A tyrosine at the end of a helix, just ahead of a short glycine-aspartate-histidine loop, is the most distinctive residue of the site considered here. The target is a DUF7508 domain-containing protein from unclassified Halobacteriales, and the binder is an antibody Fv. All structures and binding effects described are computed, and none has been measured.

Target sequence: MPLSKRWRDLDRDAVGATPNRYGVVEFGTDGEVESIEVGVVRDTVKDAVAYGDHGQVRWQAAQNRDHAERLAADHRDRH

Starting design: VH: EVQLQQSGPVLVKPGASVKISCKASGYTFTKFSMHWVRQSNGKSLEWIGRIGTSSGWKSYKHNFKDKASLTVDKSSSTAYMELHSLTSEDSAVYYCARKPFDYWGQGTTLTVSS VL: QAVVTQESALTTSPGETVTLTCRSSTGAITDIHIVNWVQEKPDHLFTGLIAGTKIRMPGVPARFSGSLIGDKAALTITGAQTEDEAIYFCALLENSEMVFGGGTKLTVL

Predicted structure:
């Protein structure tokens, strides 16, 4: 299932809203998912602002890395 | 070797439109967004906008929203910037630069003269 | 709108450590600002040095480093060389727009 969270523009304000926790990060354009990443959410979003090729971002925090990986696997199977 | 090759210098009259090209080579074009920046005669750099080379998503600096139009052609690995309703204040050197500004084109000199 | 301020000029000598700074008119620069540093060599040759505030781009000499110092972003050249004579720009992502500083002309005597 895609993340239910509202899409944010991929910018400084989005970085400021991120938790410093493991999670799943979805990047997209105009509400369409383009990539799904696992990592520390803040670091992942910071890298995407610096390097990434996407307009929008949303995320789901997880309990730990293993939980984030399971969530990401589930999301990839739907896309 | 990463290269961004821009189209040549342009001389036009006020009111004209021009289209500047930026052909990329030496890397996967769709992995990096393209930025456009201008520099007016020894002045600081002004960011114009960016375009997602895979998605086509665009973002412009506020004062360039009606001045510039960004497009890409994935099949030729080329980014384009069209500039509209040109005035002498638009005379500058225009650069393409891939995210994260690590590689830049050689610049395209635009002269708008009556 | 944000104004990004840099030293207009700095002079150093080969082997010395020099630090260039970047300041935002909107407040302190923090880890969420995503700072880039770009070098312009005399023939209008632009290259990126630092992205993500402190990440050195591939092929950039190790003497270049990026950091935050107090309220400012900084580019430090440890052991400056004559070929480092150039203009250095910082760029900040401010509210979905990139804002460049005015550039610092570094002279290496």
């Amino acid at each position: 299932m895609p993340l239910s969270k509202r899409w944010r523009d991929l910018d400084r304000d989005a970085v400021g809203a991120t938790p410093n926790r493991y999670g799943v990060v979805e990047f997209g354009t105009d509400g369409e998912v383009e990539s799904i990443e696992v990592g520390v959410v803040r670091d992942t979003v910071k890298d995407a602002v610096a390097y990434g090729d996407h307009g929008q971002v949303r995320w789901q925090a997880a309990q730990n890395r293993d939980h984030a990986e399971r969530l990401a696997a589930d999301h990839r199977d739907r896309h | 070797e990463v290269q961004l090759q821009q189209s040549g210098p342009v001389l036009v009259k006020p009111g004209a439109s021009v289209k500047i090209s930026c052909k990329a080579s030496g890397y996967t074009f769709t992995k990096f967004s393209m930025h456009w920046v201008r520099q007016s005669n020894g002045k600081s750099l002004e960011w114009i906008g960016r375009i997602g080379t895979s998605s086509g998503w665009k973002s412009y600096k506020h004062n360039f929203k009606d001045k510039a139009s960004l497009t890409v052609d994935k099949s030729s690995s080329t980014a384009y910037m069209e500039l509209h309703s040109l005035t002498s204040e638009d005379s500058a050197v225009y650069y393409c630069a891939r995210k994260p500004f690590d590689y830049w084109g050689q610049g395209t000199t635009l002269t708008v003269s009556s | 709108q944000a104004v990004v301020t840099q030293e207009s000029a700095l002079t150093t000598s080969p082997g010395e450590t020099v630090t260039l700074t970047c300041r935002s008119s909107t407040g302190a620069i923090t880890d969420i600002h995503i700072v880039n540093w770009v070098q312009e060599k005399p023939d209008h040759l632009f290259t990126g040095l630092i992205a993500g505030t402190k990440i050195r781009m591939p092929g950039v000499p190790a003497r270049f480093s990026g950091s935050l110092i107090g309220d400012k972003a900084a580019l430090t050249i440890t052991g400056a060389q004559t070929e480092d004579e150039a203009i250095y720009f910082c760029a900040l992502l401010e509210n979905s727009e990139m804002v460049f500083g005015g550039g610092t002309k570094l002279t290496v005597l």

Binder residues are marked heavy or light and numbered sequentially along each chain, not by an antibody scheme. Each trial is built on, and compared with, the best design so far, called the template.

The starting design has no reliable placement on the target, so its residues have no contacts to read. Does heavy T30→Y/F32→Y/W57→V, in CDR-H1 and CDR-H2, bring about stronger binding?

Prediction: No, binding weakens. The variant cannot be placed reliably either, which leaves the loss unexplained.

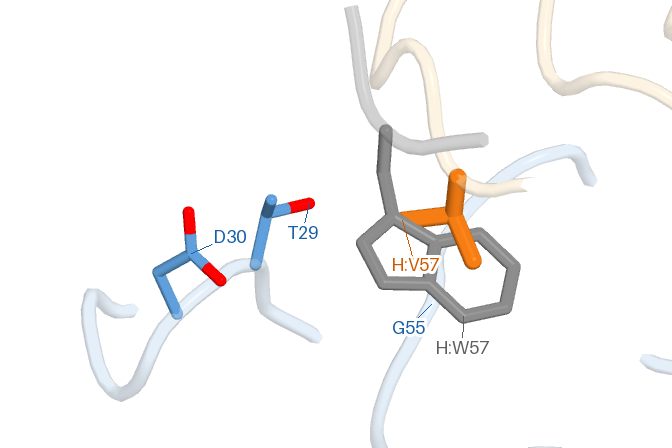
Heavy W57→V, with the old side chain in gray, the new one in orange, and target T29, D30 and G55 in blue. Throughout, dashed lines are the polar contacts of just the one model drawn; the text counts only contacts that most of the models share.

Is heavy G52→S/W57→R, which adds a hydroxyl and a positive charge to CDR-H2, deleterious to binding?

Prediction: Yes, it is deleterious. The complex is again too uncertain to suggest why.

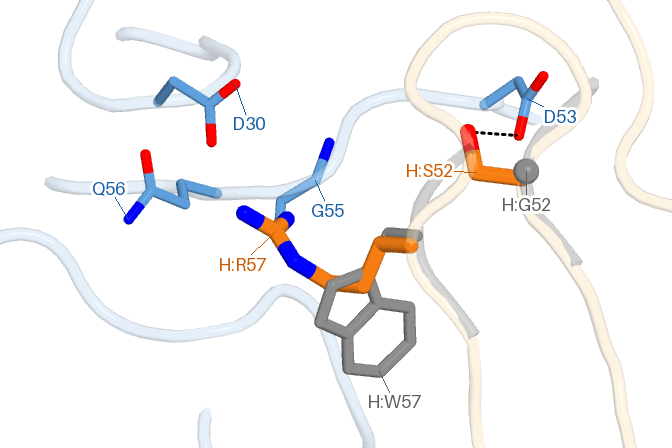
Heavy G52→S/W57→R near target D30, D53, G55 and Q56, with the old binder laid onto the new pose.

Light D31→E/L93→F lengthens an acid in CDR-L1 and puts an aromatic ring in CDR-L3. What is the consequence for binding?

Prediction: Reduced binding, still without a dependable interface to inspect.

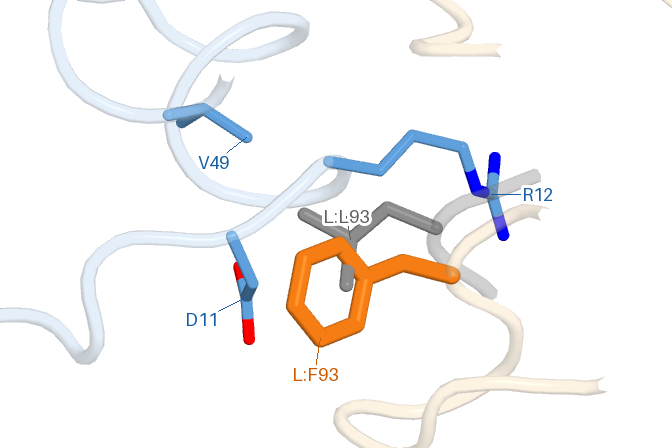
Light L93→F near target D11, R12 and V49.

Does heavy S33→K/S55→Q with light D31→S, which lengthens two side chains and makes the binder more positive, strengthen binding?

Prediction: No, binding weakens, and the antibody's position stays unresolved.

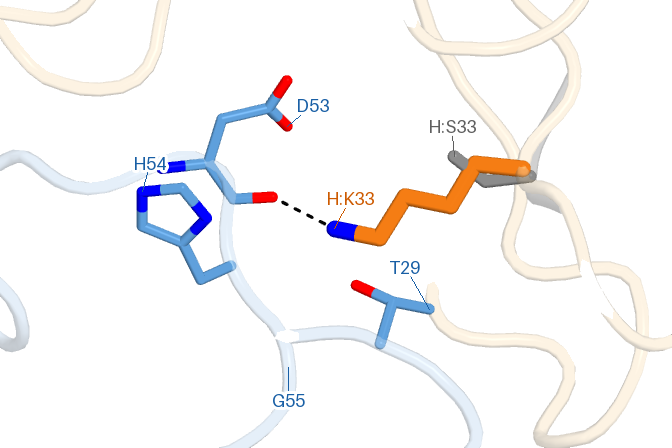
Heavy S33→K near target T29, D53, H54 and G55, with the old binder laid onto the new pose.

Heavy S55→D with light I55→L/M57→N alters the second CDR of each chain. Is this harmful to binding?

Prediction: Yes, it is harmful. No trustworthy contacts account for it, and the starting design remains the template.

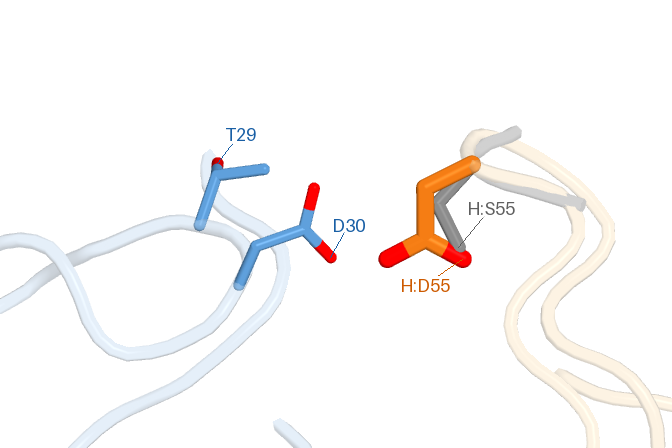
Heavy S55→D near target T29 and D30, with the old binder laid onto the new pose.

What happens to binding with heavy S54→R/K99→H and light I55→N, spread over CDR-H2, CDR-H3 and CDR-L2?

Prediction: Greatly enhanced binding, and this becomes the template. An interface can now be read. Heavy H99 hydrogen-bonds to the backbone of target V49 and A50 and rests against A50 and Y51. Light N55 hydrogen-bonds to target Y51, while heavy R54 only grazes target D53 and H54. Compact polar side chains plausibly suit this helix end, where backbone groups and a tyrosine offer partners, but no substitution can be credited alone.

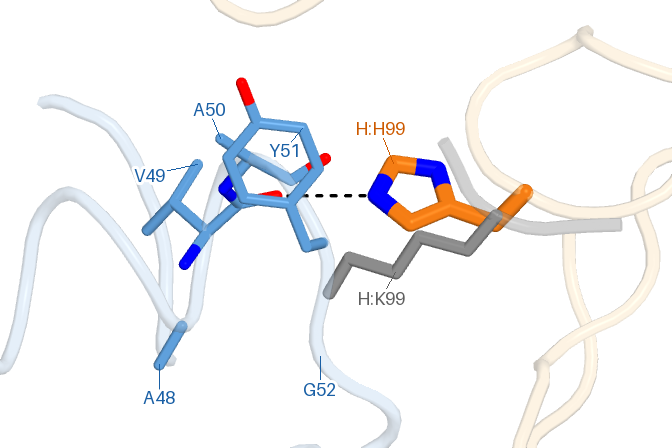
Heavy K99→H beside target V49, A50, Y51 and G52.

In the template, heavy W57 lies against target H54 and G55. Does heavy W57→R on its own bring about stronger binding?

Prediction: No, binding weakens sharply, and the antibody loses its defined placement. The broad indole probably supplies a packing surface that a flexible, charged arginine cannot replace.

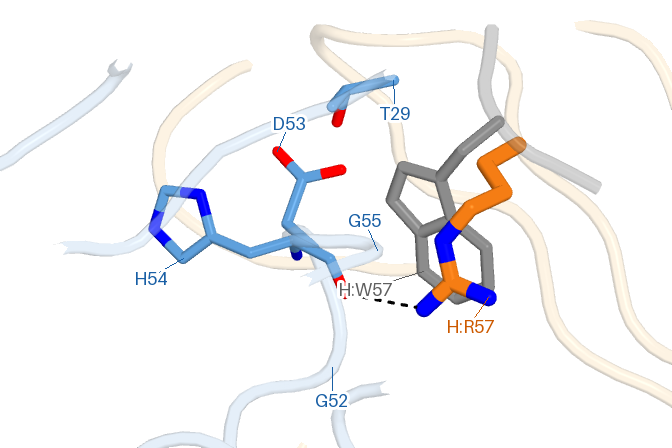
Heavy W57→R near target D53, H54 and G55.

Light N95, in CDR-L3, only brushes target D11, R12 and D13. Is light N95→G deleterious?

Prediction: No, it is advantageous, and it is carried forward. Light G95 forms a backbone-to-backbone hydrogen bond with target R12, perhaps because glycine lets the loop bend closer. Elsewhere, light A51 gains a backbone hydrogen bond to target Y51, and heavy S55 loses its bond to target E34.

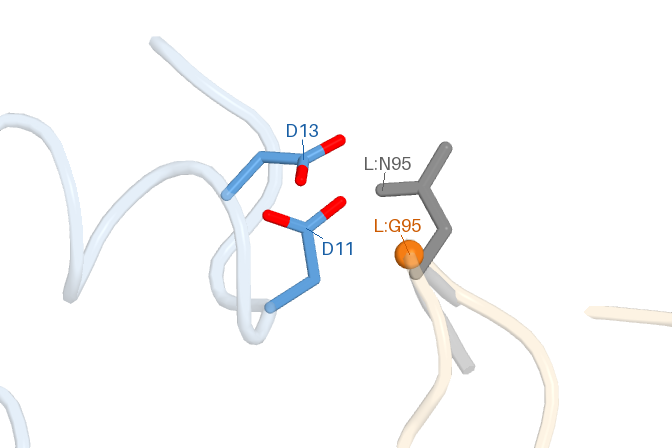
Light N95→G beside target D11 and D13.

Heavy S33, in CDR-H1, scarcely reaches target G52 and D53, while light I32, in CDR-L1, leans on target R12 and V15. How does heavy S33→A with light I32→T affect binding?

Prediction: Enhanced binding, and both substitutions join the template. Light T32 hydrogen-bonds to target R12 and packs against V15 and G16, a mixed patch that seems suited to threonine's hydroxyl and methyl. Heavy A33 just skims target D53, but the nearby bonds rearrange. Heavy T53 gains hydrogen bonds to target D53, and heavy R54 trades its salt bridge with that residue for a bond to its backbone. Heavy R50 and W57 lose their bonds to the target loop's backbone. Either substitution could be responsible for the gain.

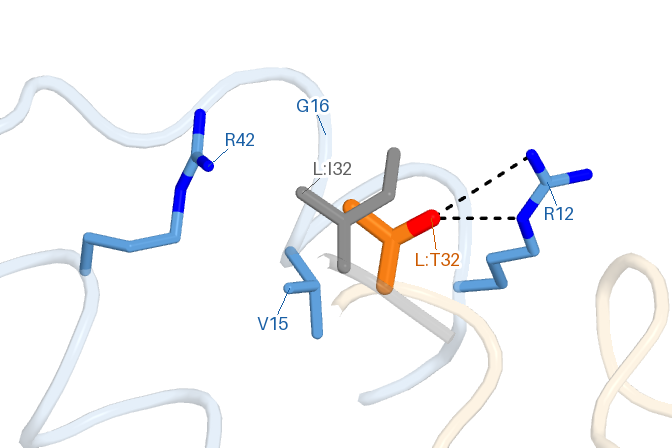
Light I32→T among target R12, V15, G16 and R42.

Does light T32→N, replacing that partner of target R12, V15 and G16 with an amide, give stronger binding than the template?

Prediction: No, binding weakens. Asparagine still touches target R12 and V15 but loses the hydrogen bond and the G16 contact. Polarity alone appears insufficient without threonine's geometry.

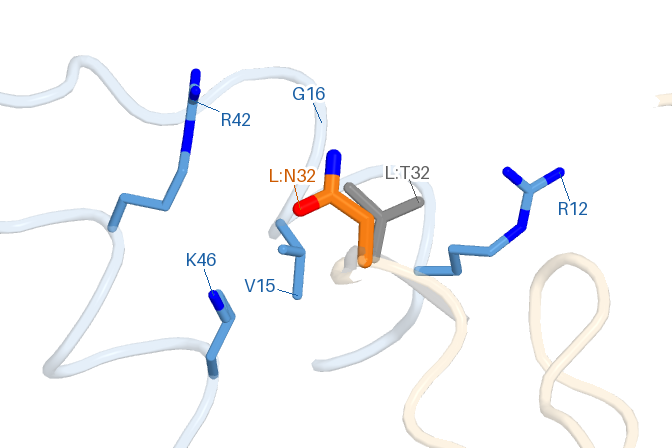
Light T32→N near target R12, V15 and G16.

Heavy G52 makes glancing contact with target D53, as light T30 does with target R12, and light I34 sits against target V49 and A50. What follows from heavy G52→Q with light T30→A/I34→L?

Prediction: Greatly reduced binding. The light positions keep their contacts. Heavy Q52 hydrogen-bonds to target T29 and the D53 backbone and presses on D53 and H54, but heavy T53, S55 and W57 lose hydrogen bonds to target D53 or T29. Glutamine may be displacing its neighbours, although the light substitutions could share the blame.

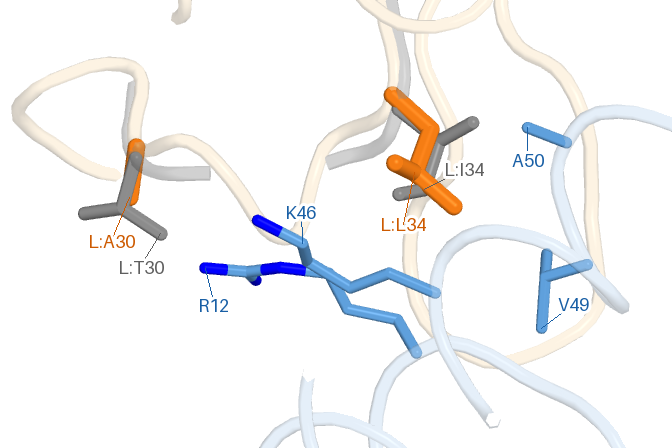
Light T30→A/I34→L near target R12, K46, V49 and A50.

Light A51, a framework residue, packs against target Y51 and bonds to it through the backbone. Is light A51→I deleterious?

Prediction: Yes, severely. Isoleucine still touches target Y51, but the backbone bond disappears, as does the bond from light N55. The branched side chain probably crowds the tyrosine away from its partners.

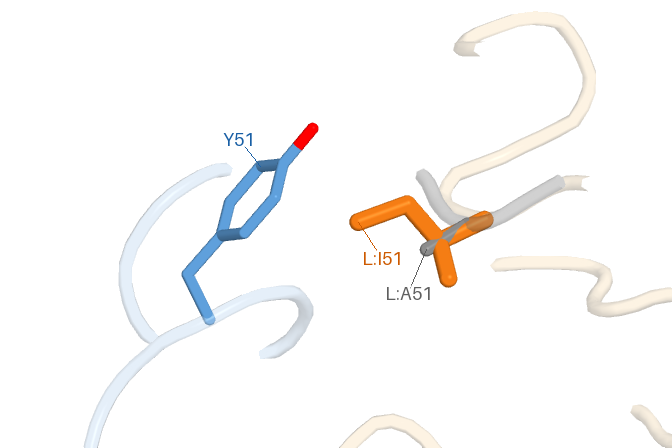
Light A51→I beside target Y51.

Light D31 lies at the edge of contact with target K46. Does light D31→E alone strengthen binding?

Prediction: No, binding roughly matches the template, which is retained. The longer acid forms a salt bridge with target K46, but the cost of shedding water and ordering flexible side chains may cancel the benefit.

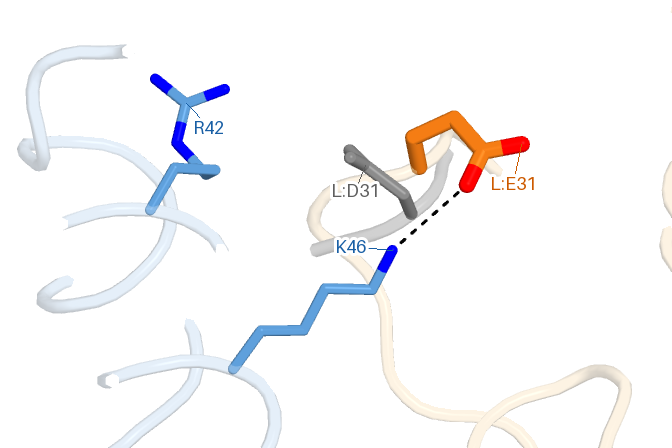
Light D31→E near target R42 and K46.

Heavy T53 hydrogen-bonds to target D53 through both backbone and side chain. Heavy R54 forms a salt bridge with target E34 and bonds to H54 and the D53 backbone. What does heavy T53→V/R54→W do to binding?

Prediction: Reduced binding. Valine, lacking the hydroxyl, keeps only the backbone bond, and tryptophan hardly meets target E34 and D53. Heavy W57 also loses its bond to target D53. This acidic patch seems to prefer polar and positive partners, though the two effects cannot be separated.

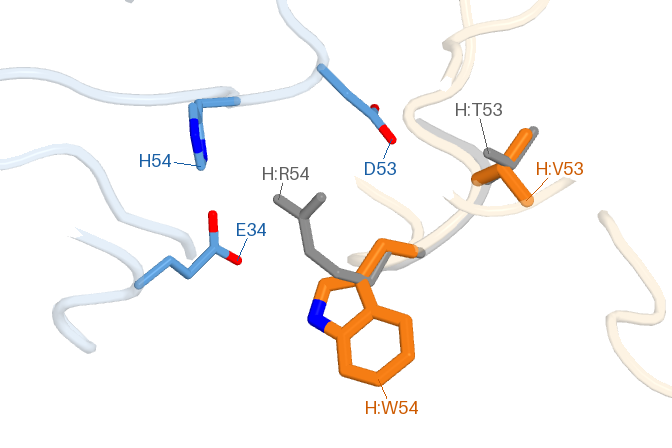
Heavy T53→V/R54→W near target E34, D53 and H54.

Heavy S55 touches and hydrogen-bonds to target T29, while heavy G52 grazes target D53. Is heavy G52→H/S55→R detrimental?

Prediction: Yes, strongly, and the complex can no longer be modelled with confidence. Added bulk in a closely fitted loop is a plausible cause, but no contacts are available to confirm it.

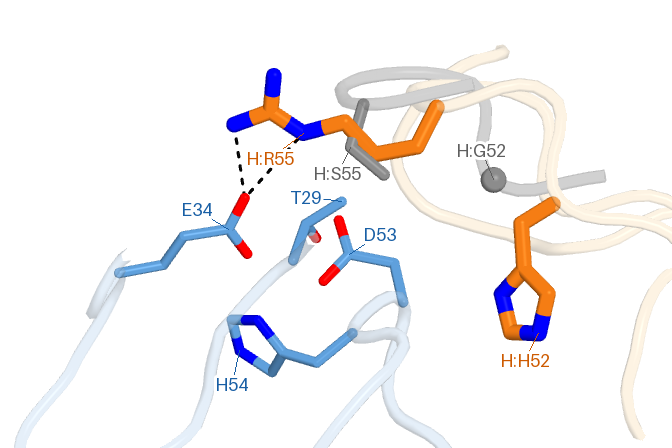
Heavy G52→H/S55→R near target T29, E34, D53 and H54.

Does heavy G52→A, adding a methyl where glycine skims target D53, bring about stronger binding?

Prediction: No, binding is about the same, and the template stands. Alanine packs against target D53, and heavy A33 and R54 gain backbone bonds to that residue. However, heavy R54 and W57 lose their earlier bonds to it, and W57 also leaves target H54. The gains and losses appear to balance.

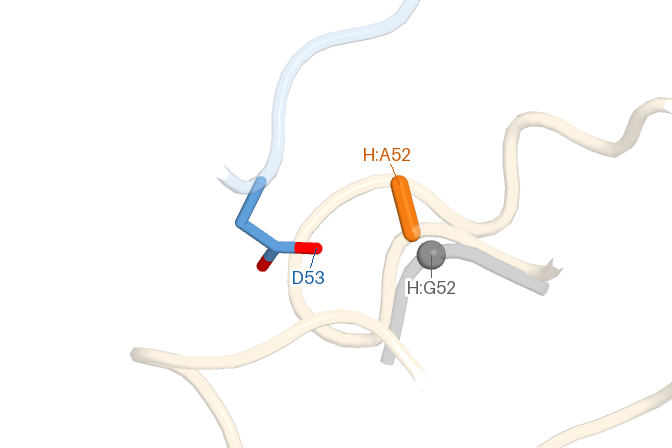
Heavy G52→A beside target D53.

Light L93 rests on target D11 and R12. What is the binding consequence of light L93→V?

Prediction: Reduced binding. Valine reaches only target R12, and light S96 loses its hydrogen bond to target D11. Leucine's extra length probably helps seat CDR-L3.

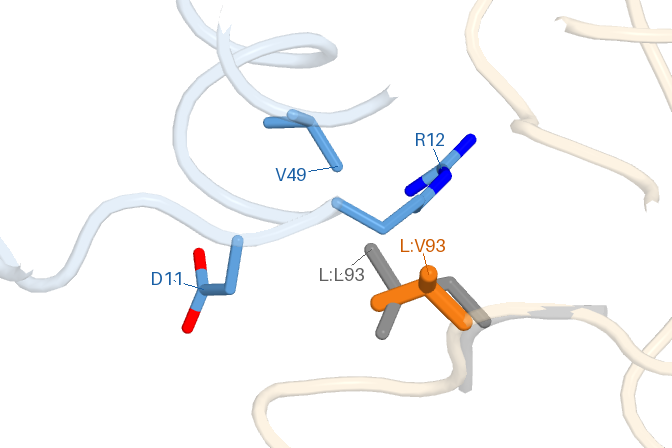
Light L93→V near target D11, R12 and V49.

The best design overall carries heavy S33→A/S54→R/K99→H and light I32→T/I55→N/N95→G. It is predicted to bind far better than the starting design, with moderate confidence in the modelled interface.

Final design: VH: EVQLQQSGPVLVKPGASVKISCKASGYTFTKFAMHWVRQSNGKSLEWIGRIGTRSGWKSYKHNFKDKASLTVDKSSSTAYMELHSLTSEDSAVYYCARHPFDYWGQGTTLTVSS VL: QAVVTQESALTTSPGETVTLTCRSSTGAITDTHIVNWVQEKPDHLFTGLIAGTKNRMPGVPARFSGSLIGDKAALTITGAQTEDEAIYFCALLEGSEMVFGGGTKLTVL

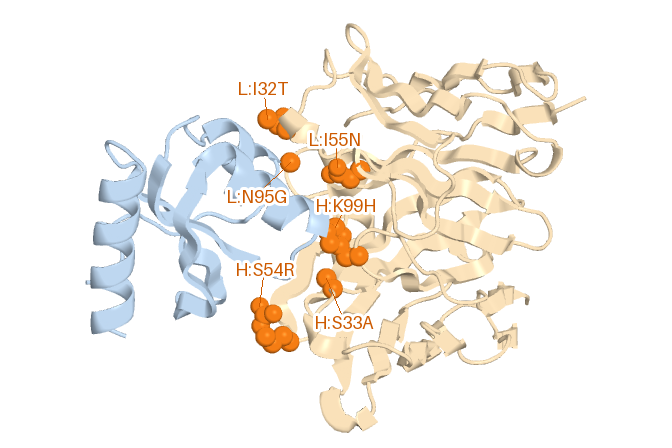
The final complex, with the target in pale blue, the binder in pale orange, and side chains that differ from the start as orange spheres.

The predictions favor a binder that engages three patches. At the target's V49–Y51 helix end, they favor compact hydrogen-bonding side chains at heavy H99 and light N55, aliphatic packing from light I34, and a small residue at light A51. Around target D11, R12 and V15, they favor threonine at light 32, leucine's reach at light 93 and glycine at light 95, supported by hydrogen bonds from light H33 and S96. Along target D53–G55 and nearby T29 and E34, they favor small hydroxyl residues at heavy T53 and S55, a positive donor at heavy R54, and the broad ring of heavy W57.

They argue against crowding target Y51, replacing heavy W57, or making heavy T53 and R54 hydrophobic together. Heavy 52 looks safest as glycine or alanine, although larger residues appear there only alongside other substitutions. In these models, a new contact is no guarantee of stronger binding, especially when neighbouring hydrogen bonds are lost to make it.